User: What is the target, and where does the binder sit on it?

Advisor: The target is an ACT domain-containing protein from Oscillibacter sp. The site takes in a helix, the loop after it and the strand that follows. Structures and outcomes here all come from computation, and no experiment confirms them.

User: The binder is a nanobody, numbered sequentially along its chain.

Target sequence: MVQPFNNMRSGRIITFYSLLKDKPGVLSTVLSLFAASGANILTINQSIPTNGCAAVTISAETSDMTVALDEMVERIISEREIIKFEILAG

Starting binder: EVQLVESGGGLVQTGDSLRLSCAASGSILSNNPVAWFRQAPGKQRELVARVFSSGSIDYADFAKVRFTISRDTAKQTVYLQMSSLRPEDTAVYYCAVLRRGWKYWGQGTQVTVSS

Structure prediction before any mutation:
């Protein structure tokens, strides 16, 4: 039996790559922008910081977003402590 | 290589107008989002104005009436037209472009507004 939730959301789950300064509050700023855009975060995976920067992979359900996906990305990368932010191609 | 060079800053008086320019290498301003930021002494860098990839424009509250961002893709230049300048506008102004997930900055141009 296929779960309706999985079927409805499989094409709307998007994974984002971020490279952040390893400072307090930087990740929480990113998460706040996801929430403000209506993206529902499903997973957060942070690597061990290297050279003062941490790679963080975020997966989110995006079907109910109130902001265009590209616009959310552009708002996030504009934050001072965000070095890189993009949609993963795979 | 991405290069951004700001110019047009200087010392001006309260009430003056000033146009900042940001010259970009190659053709990077044709389709990439661009923005102006500023950093006043002792403060964090803050957004002034930006153009999204959609073409939509976003201004900080302090800039909505007094500042205009524009882009000339033929010259690969982004402008910030500033009017009714106040001492609070004193800052180093930076242009930025978002390209392939990275944010690139120019070196900045100083704007000083005297009373």
């Amino acid at each position: 039996m296929v779960q309706p939730f999985n079927n409805m959301r499989s094409g709307r789950i998007i994974t984002f790559y971020s490279l952040l300064k390893d400072k307090p509050g930087v990740l929480s700023t990113v998460l706040s922008l996801f929430a403000a855009s209506g993206a529902n975060i499903l997973t957060i995976n942070q690597s061990i910081p290297t050279n003062g920067c941490a790679a963080v992979t975020i997966s989110a359900e995006t079907s109910d977003m109130t902001v265009a996906l590209d616009e959310m990305v552009e708002r996030i990368i504009s934050e001072r402590e965000i070095i890189k932010f993009e949609i993963l191609a795979g | 290589e991405v290069q951004l060079v700001e110019s047009g800053g200087g010392l001006v008086q309260t009430g003056d107008s000033l146009r900042l320019s940001c010259a970009a290498s190659g053709s990077i301003l044709s389709n990439n989002p661009v923005a102006w930021f500023r950093q006043a002494p002792g403060k964090q860098r803050e957004l002034v104005a930006r153009v999204f990839s959609s073409g939509s424009i976003d201004y900080a509250d302090f800039a909505k009436v007094r500042f205009t961002i524009s882009r000339d893709t033929a010259k690969q230049t982004v402008y910030l037209q500033m009017s009714s300048l106040r001492p609070e506008d004193t800052a180093v102004y930076y242009c930025a472009v978002l390209r392939r997930g990275w944010k690139y900055w120019g070196q900045g141009t100083q704007v000083t507004v005297s009373s």

Each round builds on the current lead, the best design so far. Will the target be bound less tightly after changing arginine 50 to tyrosine?

Advisor: Yes, less tightly, by prediction. Arg50, in CDR2, hydrogen bonds to the target's Ser78, although it also lies near the like-charged Arg75. Tyrosine removes that repulsion, yet the variant has no reliable docked position, so the cause is unclear. The starting design remains the current lead.

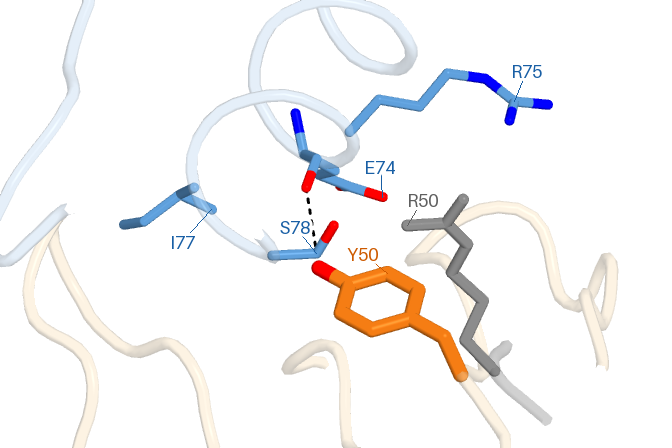
Arginine 50 to tyrosine near the target's Glu74, Arg75, Ile77 and Ser78, with the old side chain gray, the new one orange and target residues blue. These views use one predicted model apiece and draw its polar contacts as dashes; the text follows the consensus of the predictions, so the two can differ.

User: Does leucine 98 to methionine improve affinity?

Advisor: Yes, predicted affinity improves. Leu98, in CDR3, rests against the target's Glu74 and Ile77, while Met98 keeps only Ile77. The gains lie elsewhere: the binder's Gln44 hydrogen bonds to the target's Arg80, and its Lys103 adds bonds to the target backbone at Ile82 and Ile83. Flexible methionine may let the loop settle better, and it joins the current lead.

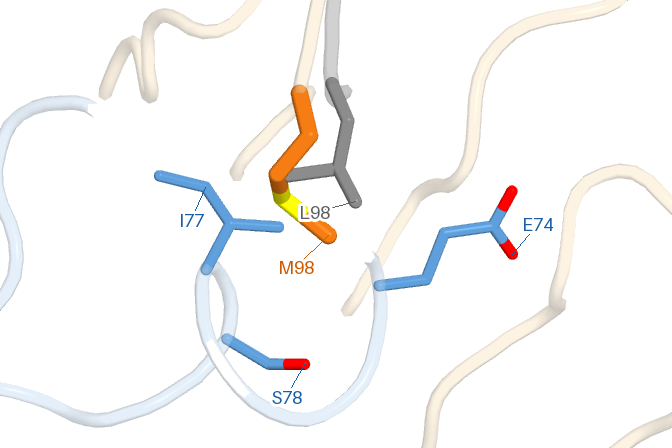
Leucine 98 to methionine beside the target's Glu74, Ile77 and Ser78.

User: Does binding get worse or better with phenylalanine 52 to histidine plus arginine 100 to histidine?

Advisor: Much worse, most likely, and no convincing complex emerges. Phe52, in CDR2, lies across the target's Glu71, Glu74 and Arg75, whereas Arg100, in CDR3, only grazes Lys84 and Glu86. A smaller, polar ring may cover the helix poorly, but either substitution could be responsible.

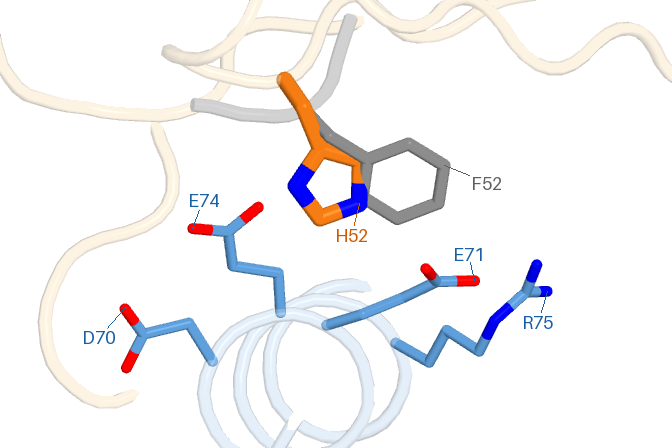
Phenylalanine 52 to histidine, laid onto the earlier pose, near the target's Asp70, Glu71, Glu74 and Arg75.

User: True or false: glycine 101 to alanine strengthens binding.

Advisor: False; predicted binding gets far weaker. Gly101, in CDR3, makes a backbone-to-backbone hydrogen bond with Phe85 on the target's strand. Alanine could in principle keep it, yet this variant cannot be placed with confidence. The contacts do not explain why.

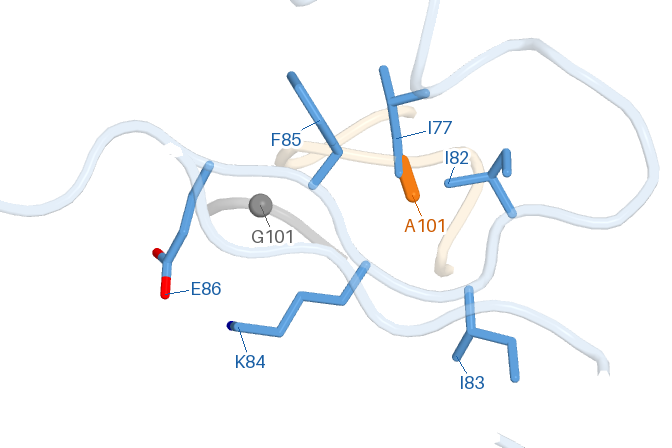
Glycine 101 to alanine, laid onto the earlier pose, near the target's Ile83, Lys84, Phe85 and Glu86.

User: After methionine 98 to tryptophan and tryptophan 102 to tyrosine, does the binder attach better?

Advisor: No, it is expected to attach far less well, with no dependable binding position. Met98 touches the target's Ile77, and Trp102, also in CDR3, covers Leu19, Ile83 and Lys84. A bulky ring at 98 may crowd the helix, or a smaller one at 102 may leave that greasy patch exposed.

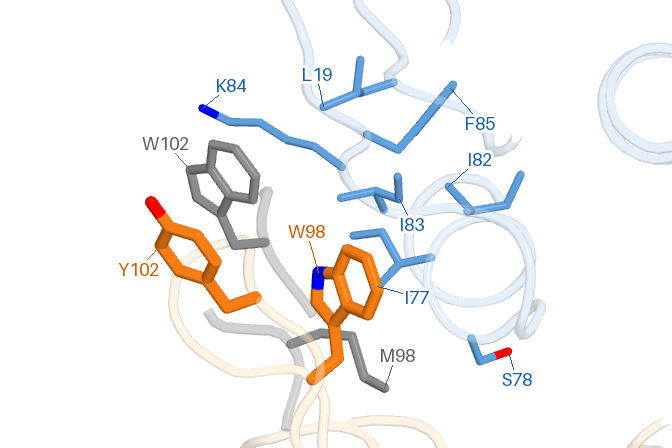
Methionine 98 to tryptophan and tryptophan 102 to tyrosine near the target's Leu19, Ile77, Ile83 and Lys84.

User: Is glycine 101 to proline with lysine 103 to leucine predicted to strengthen or weaken binding?

Advisor: Predicted to weaken it greatly, leaving the docking uncertain. Lys103, in CDR3, hydrogen bonds to the target backbone at Ile77, Glu79 and Ile82, which a leucine side chain cannot do. Proline lacks a backbone NH and could disrupt the pairing with the target's Phe85. Either loss might be enough.

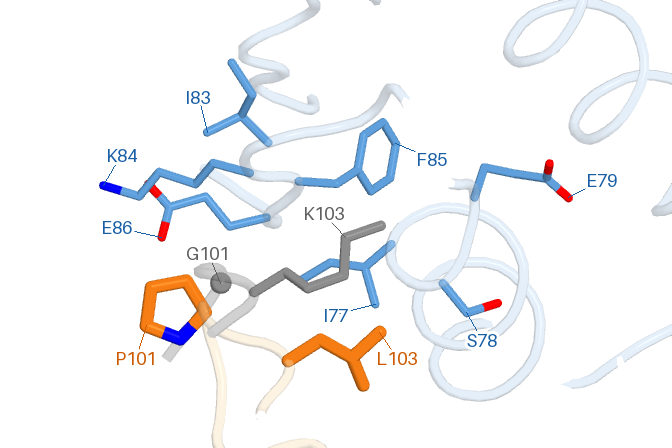
Lysine 103 to leucine and glycine 101 to proline near the target's Ile77, Glu79, Ile83 and Phe85.

User: Will the target be held less tightly after phenylalanine 52 to lysine and tryptophan 102 to leucine?

Advisor: Yes, far less tightly in the prediction, which finds no trustworthy arrangement. Lysine might suit the target's Glu71 and Glu74, but it also brings positive charge toward Arg75. Leucine offers less surface than tryptophan to the target's Leu19, Ile83 and Lys84. The two effects cannot be separated.

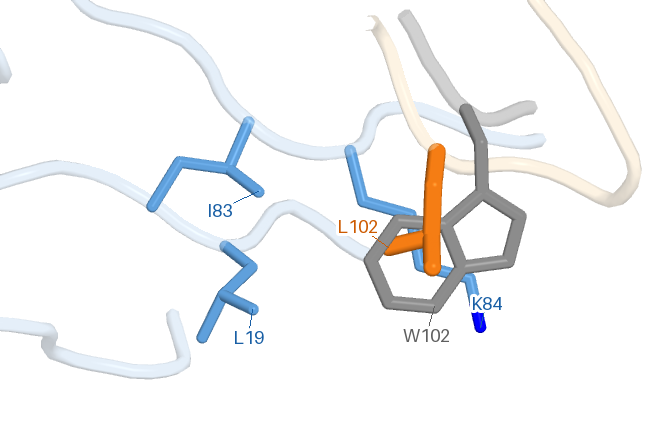
Tryptophan 102 to leucine beside the target's Leu19, Ile83 and Lys84.

User: Does phenylalanine 52 to tryptophan improve affinity?

Advisor: No, predicted affinity drops sharply, and the binder finds no clear seat. This substitution stands alone, so an aromatic ring is evidently not enough here. The larger ring may not fit where Phe52 meets the target's Glu71, Glu74 and Arg75.

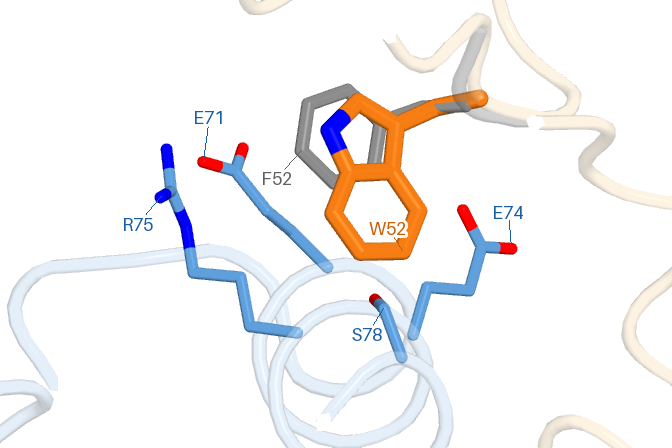
Phenylalanine 52 to tryptophan, laid onto the earlier pose, near the target's Glu71, Glu74, Arg75 and Ser78.

User: Is binding worse or better with proline 33 to phenylalanine plus glycine 101 to alanine?

Advisor: Better, most likely. In CDR1, Pro33 touches only the target's Glu74, while Phe33 also reaches Ile77. Ala101 keeps the backbone bond to the target's Phe85 and adds contact with Lys84 and Glu86. The binder's Met98 gains Val73, although its Asp58 and Arg50 lose a salt bridge and packing, respectively, with the target's Arg75.

Since alanine alone fares badly, Phe33 seems to change what position 101 can accept, perhaps by steadying the binder on the helix. Both enter the current lead.

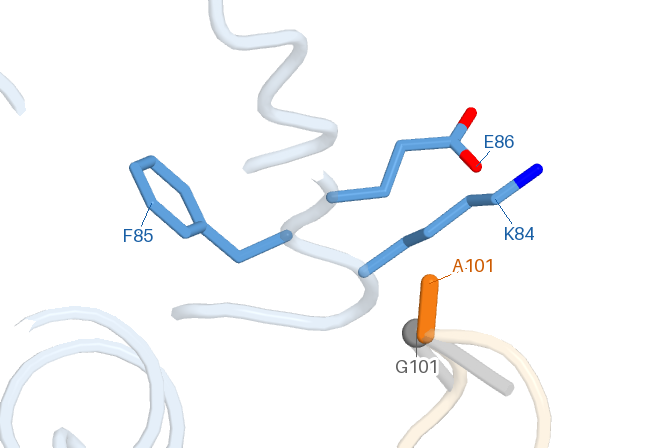
Glycine 101 to alanine beside the target's Lys84, Phe85 and Glu86.

User: True or false: phenylalanine 52 to methionine with arginine 99 to tyrosine strengthens binding.

Advisor: True, predicted binding improves. Met52 stays on the target's Glu71 and Glu74 but leaves Arg75, and the binder's Arg50 now nestles against Ser78. Position 99, in CDR3, makes no lasting target contact either way. A pliable, nonpolar chain may suit the helix, though Tyr99 could help indirectly. Both are carried forward.

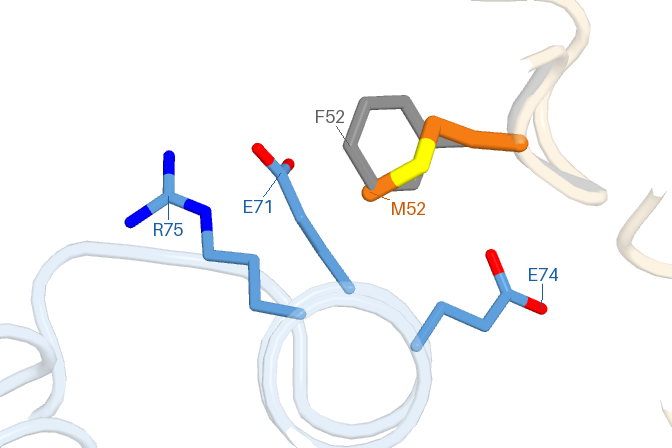
Phenylalanine 52 to methionine near the target's Glu71, Glu74 and Arg75.

User: After phenylalanine 33 to leucine and alanine 101 to glycine, does the binder attach better?

Advisor: No, it is predicted to attach less well. Phe33 by now spans the target's Glu74, Ile77 and Ser78, whereas leucine reaches only Glu74. Glycine keeps the backbone bond to the target's Phe85 but gives up Lys84 and Glu86. Both substitutions shrink the contact surface, which plausibly explains the drop.

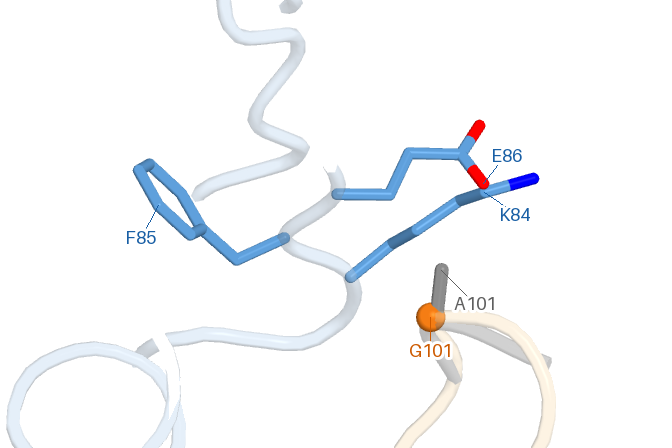
Alanine 101 to glycine beside the target's Lys84, Phe85 and Glu86.

User: On the current lead, is arginine 50 to tyrosine predicted to strengthen or weaken binding?

Advisor: Predicted to weaken it greatly. Tyr50 still touches the target's Ser78 and forms a hydrogen bond to Arg75, but the hydrogen bond to Ser78 disappears. The binder's Met98 also loses the target's Val73. That hints at a shifted fit, though these changes hardly explain so large a fall.

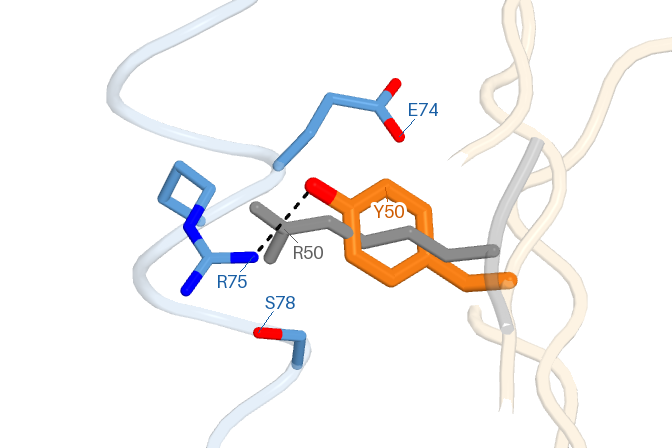
Arginine 50 to tyrosine near the target's Glu74, Arg75 and Ser78.

User: Will the target be bound less tightly after alanine 101 to tryptophan?

Advisor: No, more tightly, by prediction. Alanine touches the target's Lys84 and Glu86. Tryptophan keeps those and the backbone bond to Phe85, and also packs against Val73, Phe85 and Ile87. Its broad ring probably buries hydrophobic surface between helix and strand that alanine cannot reach. This becomes the current lead.

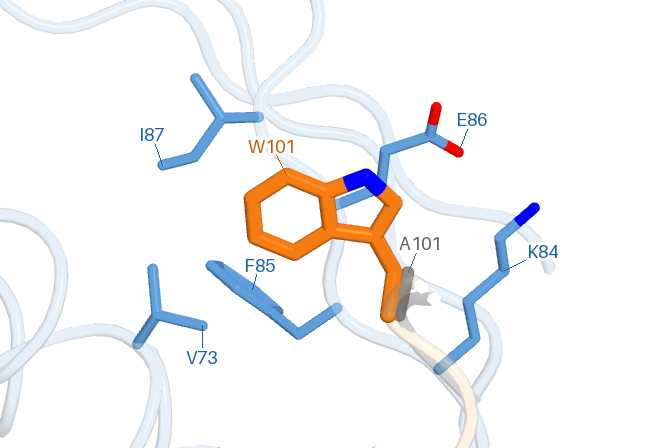
Alanine 101 to tryptophan among the target's Val73, Lys84, Phe85, Glu86 and Ile87.

User: Does serine 53 to proline improve affinity?

Advisor: No, predicted affinity drops steeply, and the complex becomes uncertain. Ser53, in CDR2, hydrogen bonds to the target's Glu74 through both backbone and side chain. Proline has neither a backbone NH nor a hydroxyl to offer the carboxylate, so it probably removes an anchor.

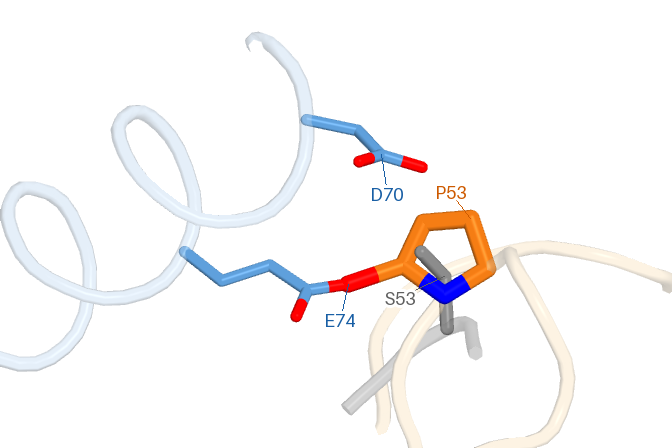
Serine 53 to proline near the target's Asp70 and Glu74.

User: Does binding get worse or better with arginine 50 to valine plus serine 53 to isoleucine?

Advisor: Far worse, most likely, with no credible docking. Neither new side chain can hydrogen bond, so Arg50's link to the target's Ser78 and the Ser53 hydroxyl's link to Glu74 cannot be kept. That fits a need for a polar group at 53, without isolating it.

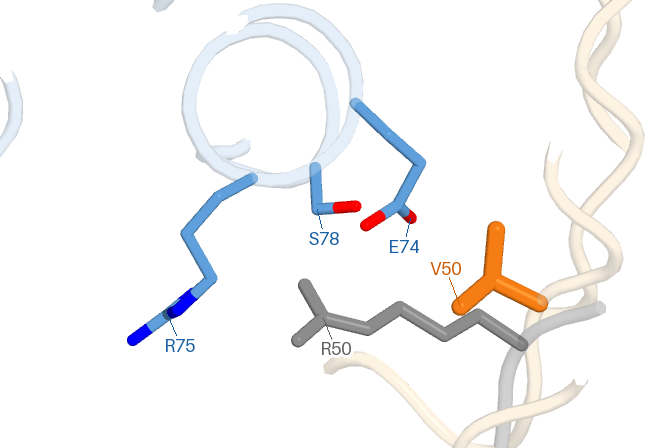
Arginine 50 to valine near the target's Glu74, Arg75 and Ser78.

User: True or false: arginine 50 to histidine with lysine 103 to tyrosine strengthens binding.

Advisor: False; predicted binding gets much weaker, and no settled position is found. Histidine may be too short to reach the target's Ser78. Tyrosine is unlikely to mimic lysine's slender chain, which lies along the target's Ile77 and offers its amine to several backbone carbonyls. Either could be the cause.

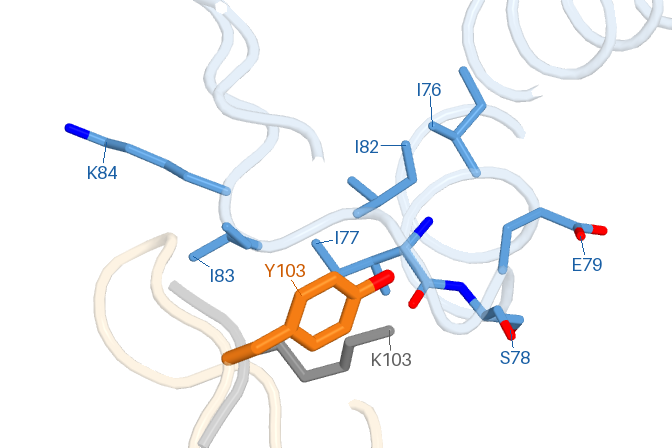
Lysine 103 to tyrosine, laid onto the earlier pose, near the target's Ile77, Ser78, Glu79, Ile82 and Ile83.

User: With Trp101 in place, does the binder attach better after arginine 50 to tyrosine?

Advisor: No, about as before in the prediction. Tyr50 packs against the target's Ser78 instead of hydrogen bonding to it, and the repulsion with Arg75 goes. The binder's framework residue Phe37 shifts from the target's Ser78 to Arg80. Trp101 may anchor the binder well enough to tolerate a substitution that is otherwise costly. The current lead keeps Arg50.

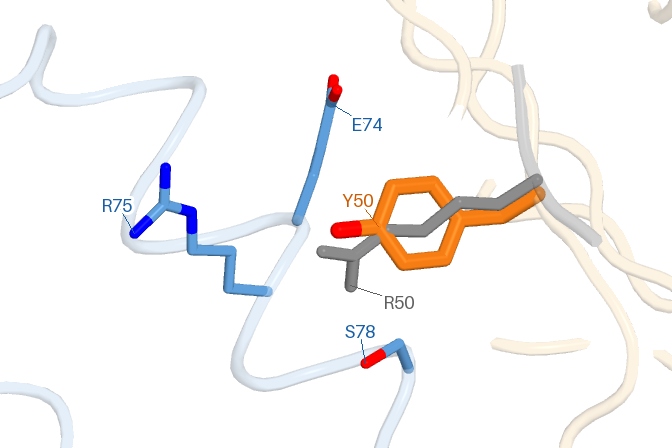
Arginine 50 to tyrosine beside the target's Glu74, Arg75 and Ser78.

User: Which design is best overall?

Advisor: The one carrying Phe33, Met52, Met98, Tyr99 and Trp101. It is predicted to bind far better than the start, with a confidently modelled interface.

Final binder: EVQLVESGGGLVQTGDSLRLSCAASGSILSNNFVAWFRQAPGKQRELVARVMSSGSIDYADFAKVRFTISRDTAKQTVYLQMSSLRPEDTAVYYCAVMYRWWKYWGQGTQVTVSS

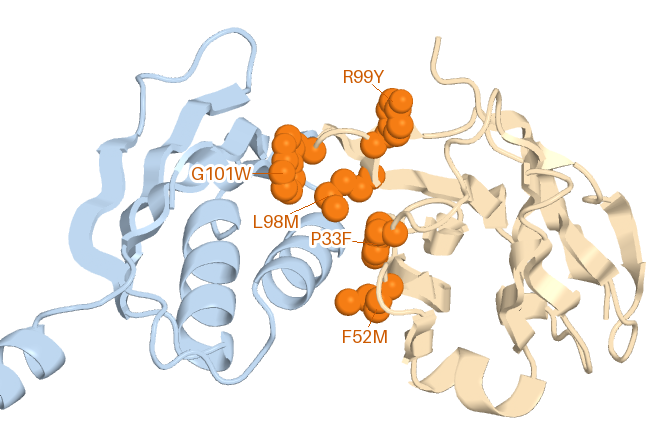
The whole final complex, with the target pale blue, the binder pale orange and side chains that differ from the start as orange spheres.

User: What does this target want from a binder?

Advisor: The predictions favor hydrophobic packing held in place by hydrogen bonds. On the target's helix, that means the binder's Phe33 and flexible Met98 over Glu74 and Ile77, with Met52 against Glu71 and Glu74. Along the target's strand, they favor large rings: the binder's Trp101 reaching Val73, Phe85 and Ile87, and its Trp102 covering Leu19, Ile83 and Lys84.

The polar anchors appear to be the binder's Ser53 on the target's Glu74, its Lys103 on the backbone around the helix end, and its backbone at 101 and 103 pairing with the target's Phe85 and Ile83. The binder's Gln44 and Arg45 meet the target's Arg80, and no tested replacement improves on its Arg50.

The predictions argue against proline at binder position 53 and tryptophan at 52. Proline at 101, tryptophan at 98 and replacements of Trp102 or Lys103 also look risky, though each is tested only in a pair. Positions 50 and 101 show that a substitution's effect can depend on the rest of the binder, so one is worth retesting once the design has changed.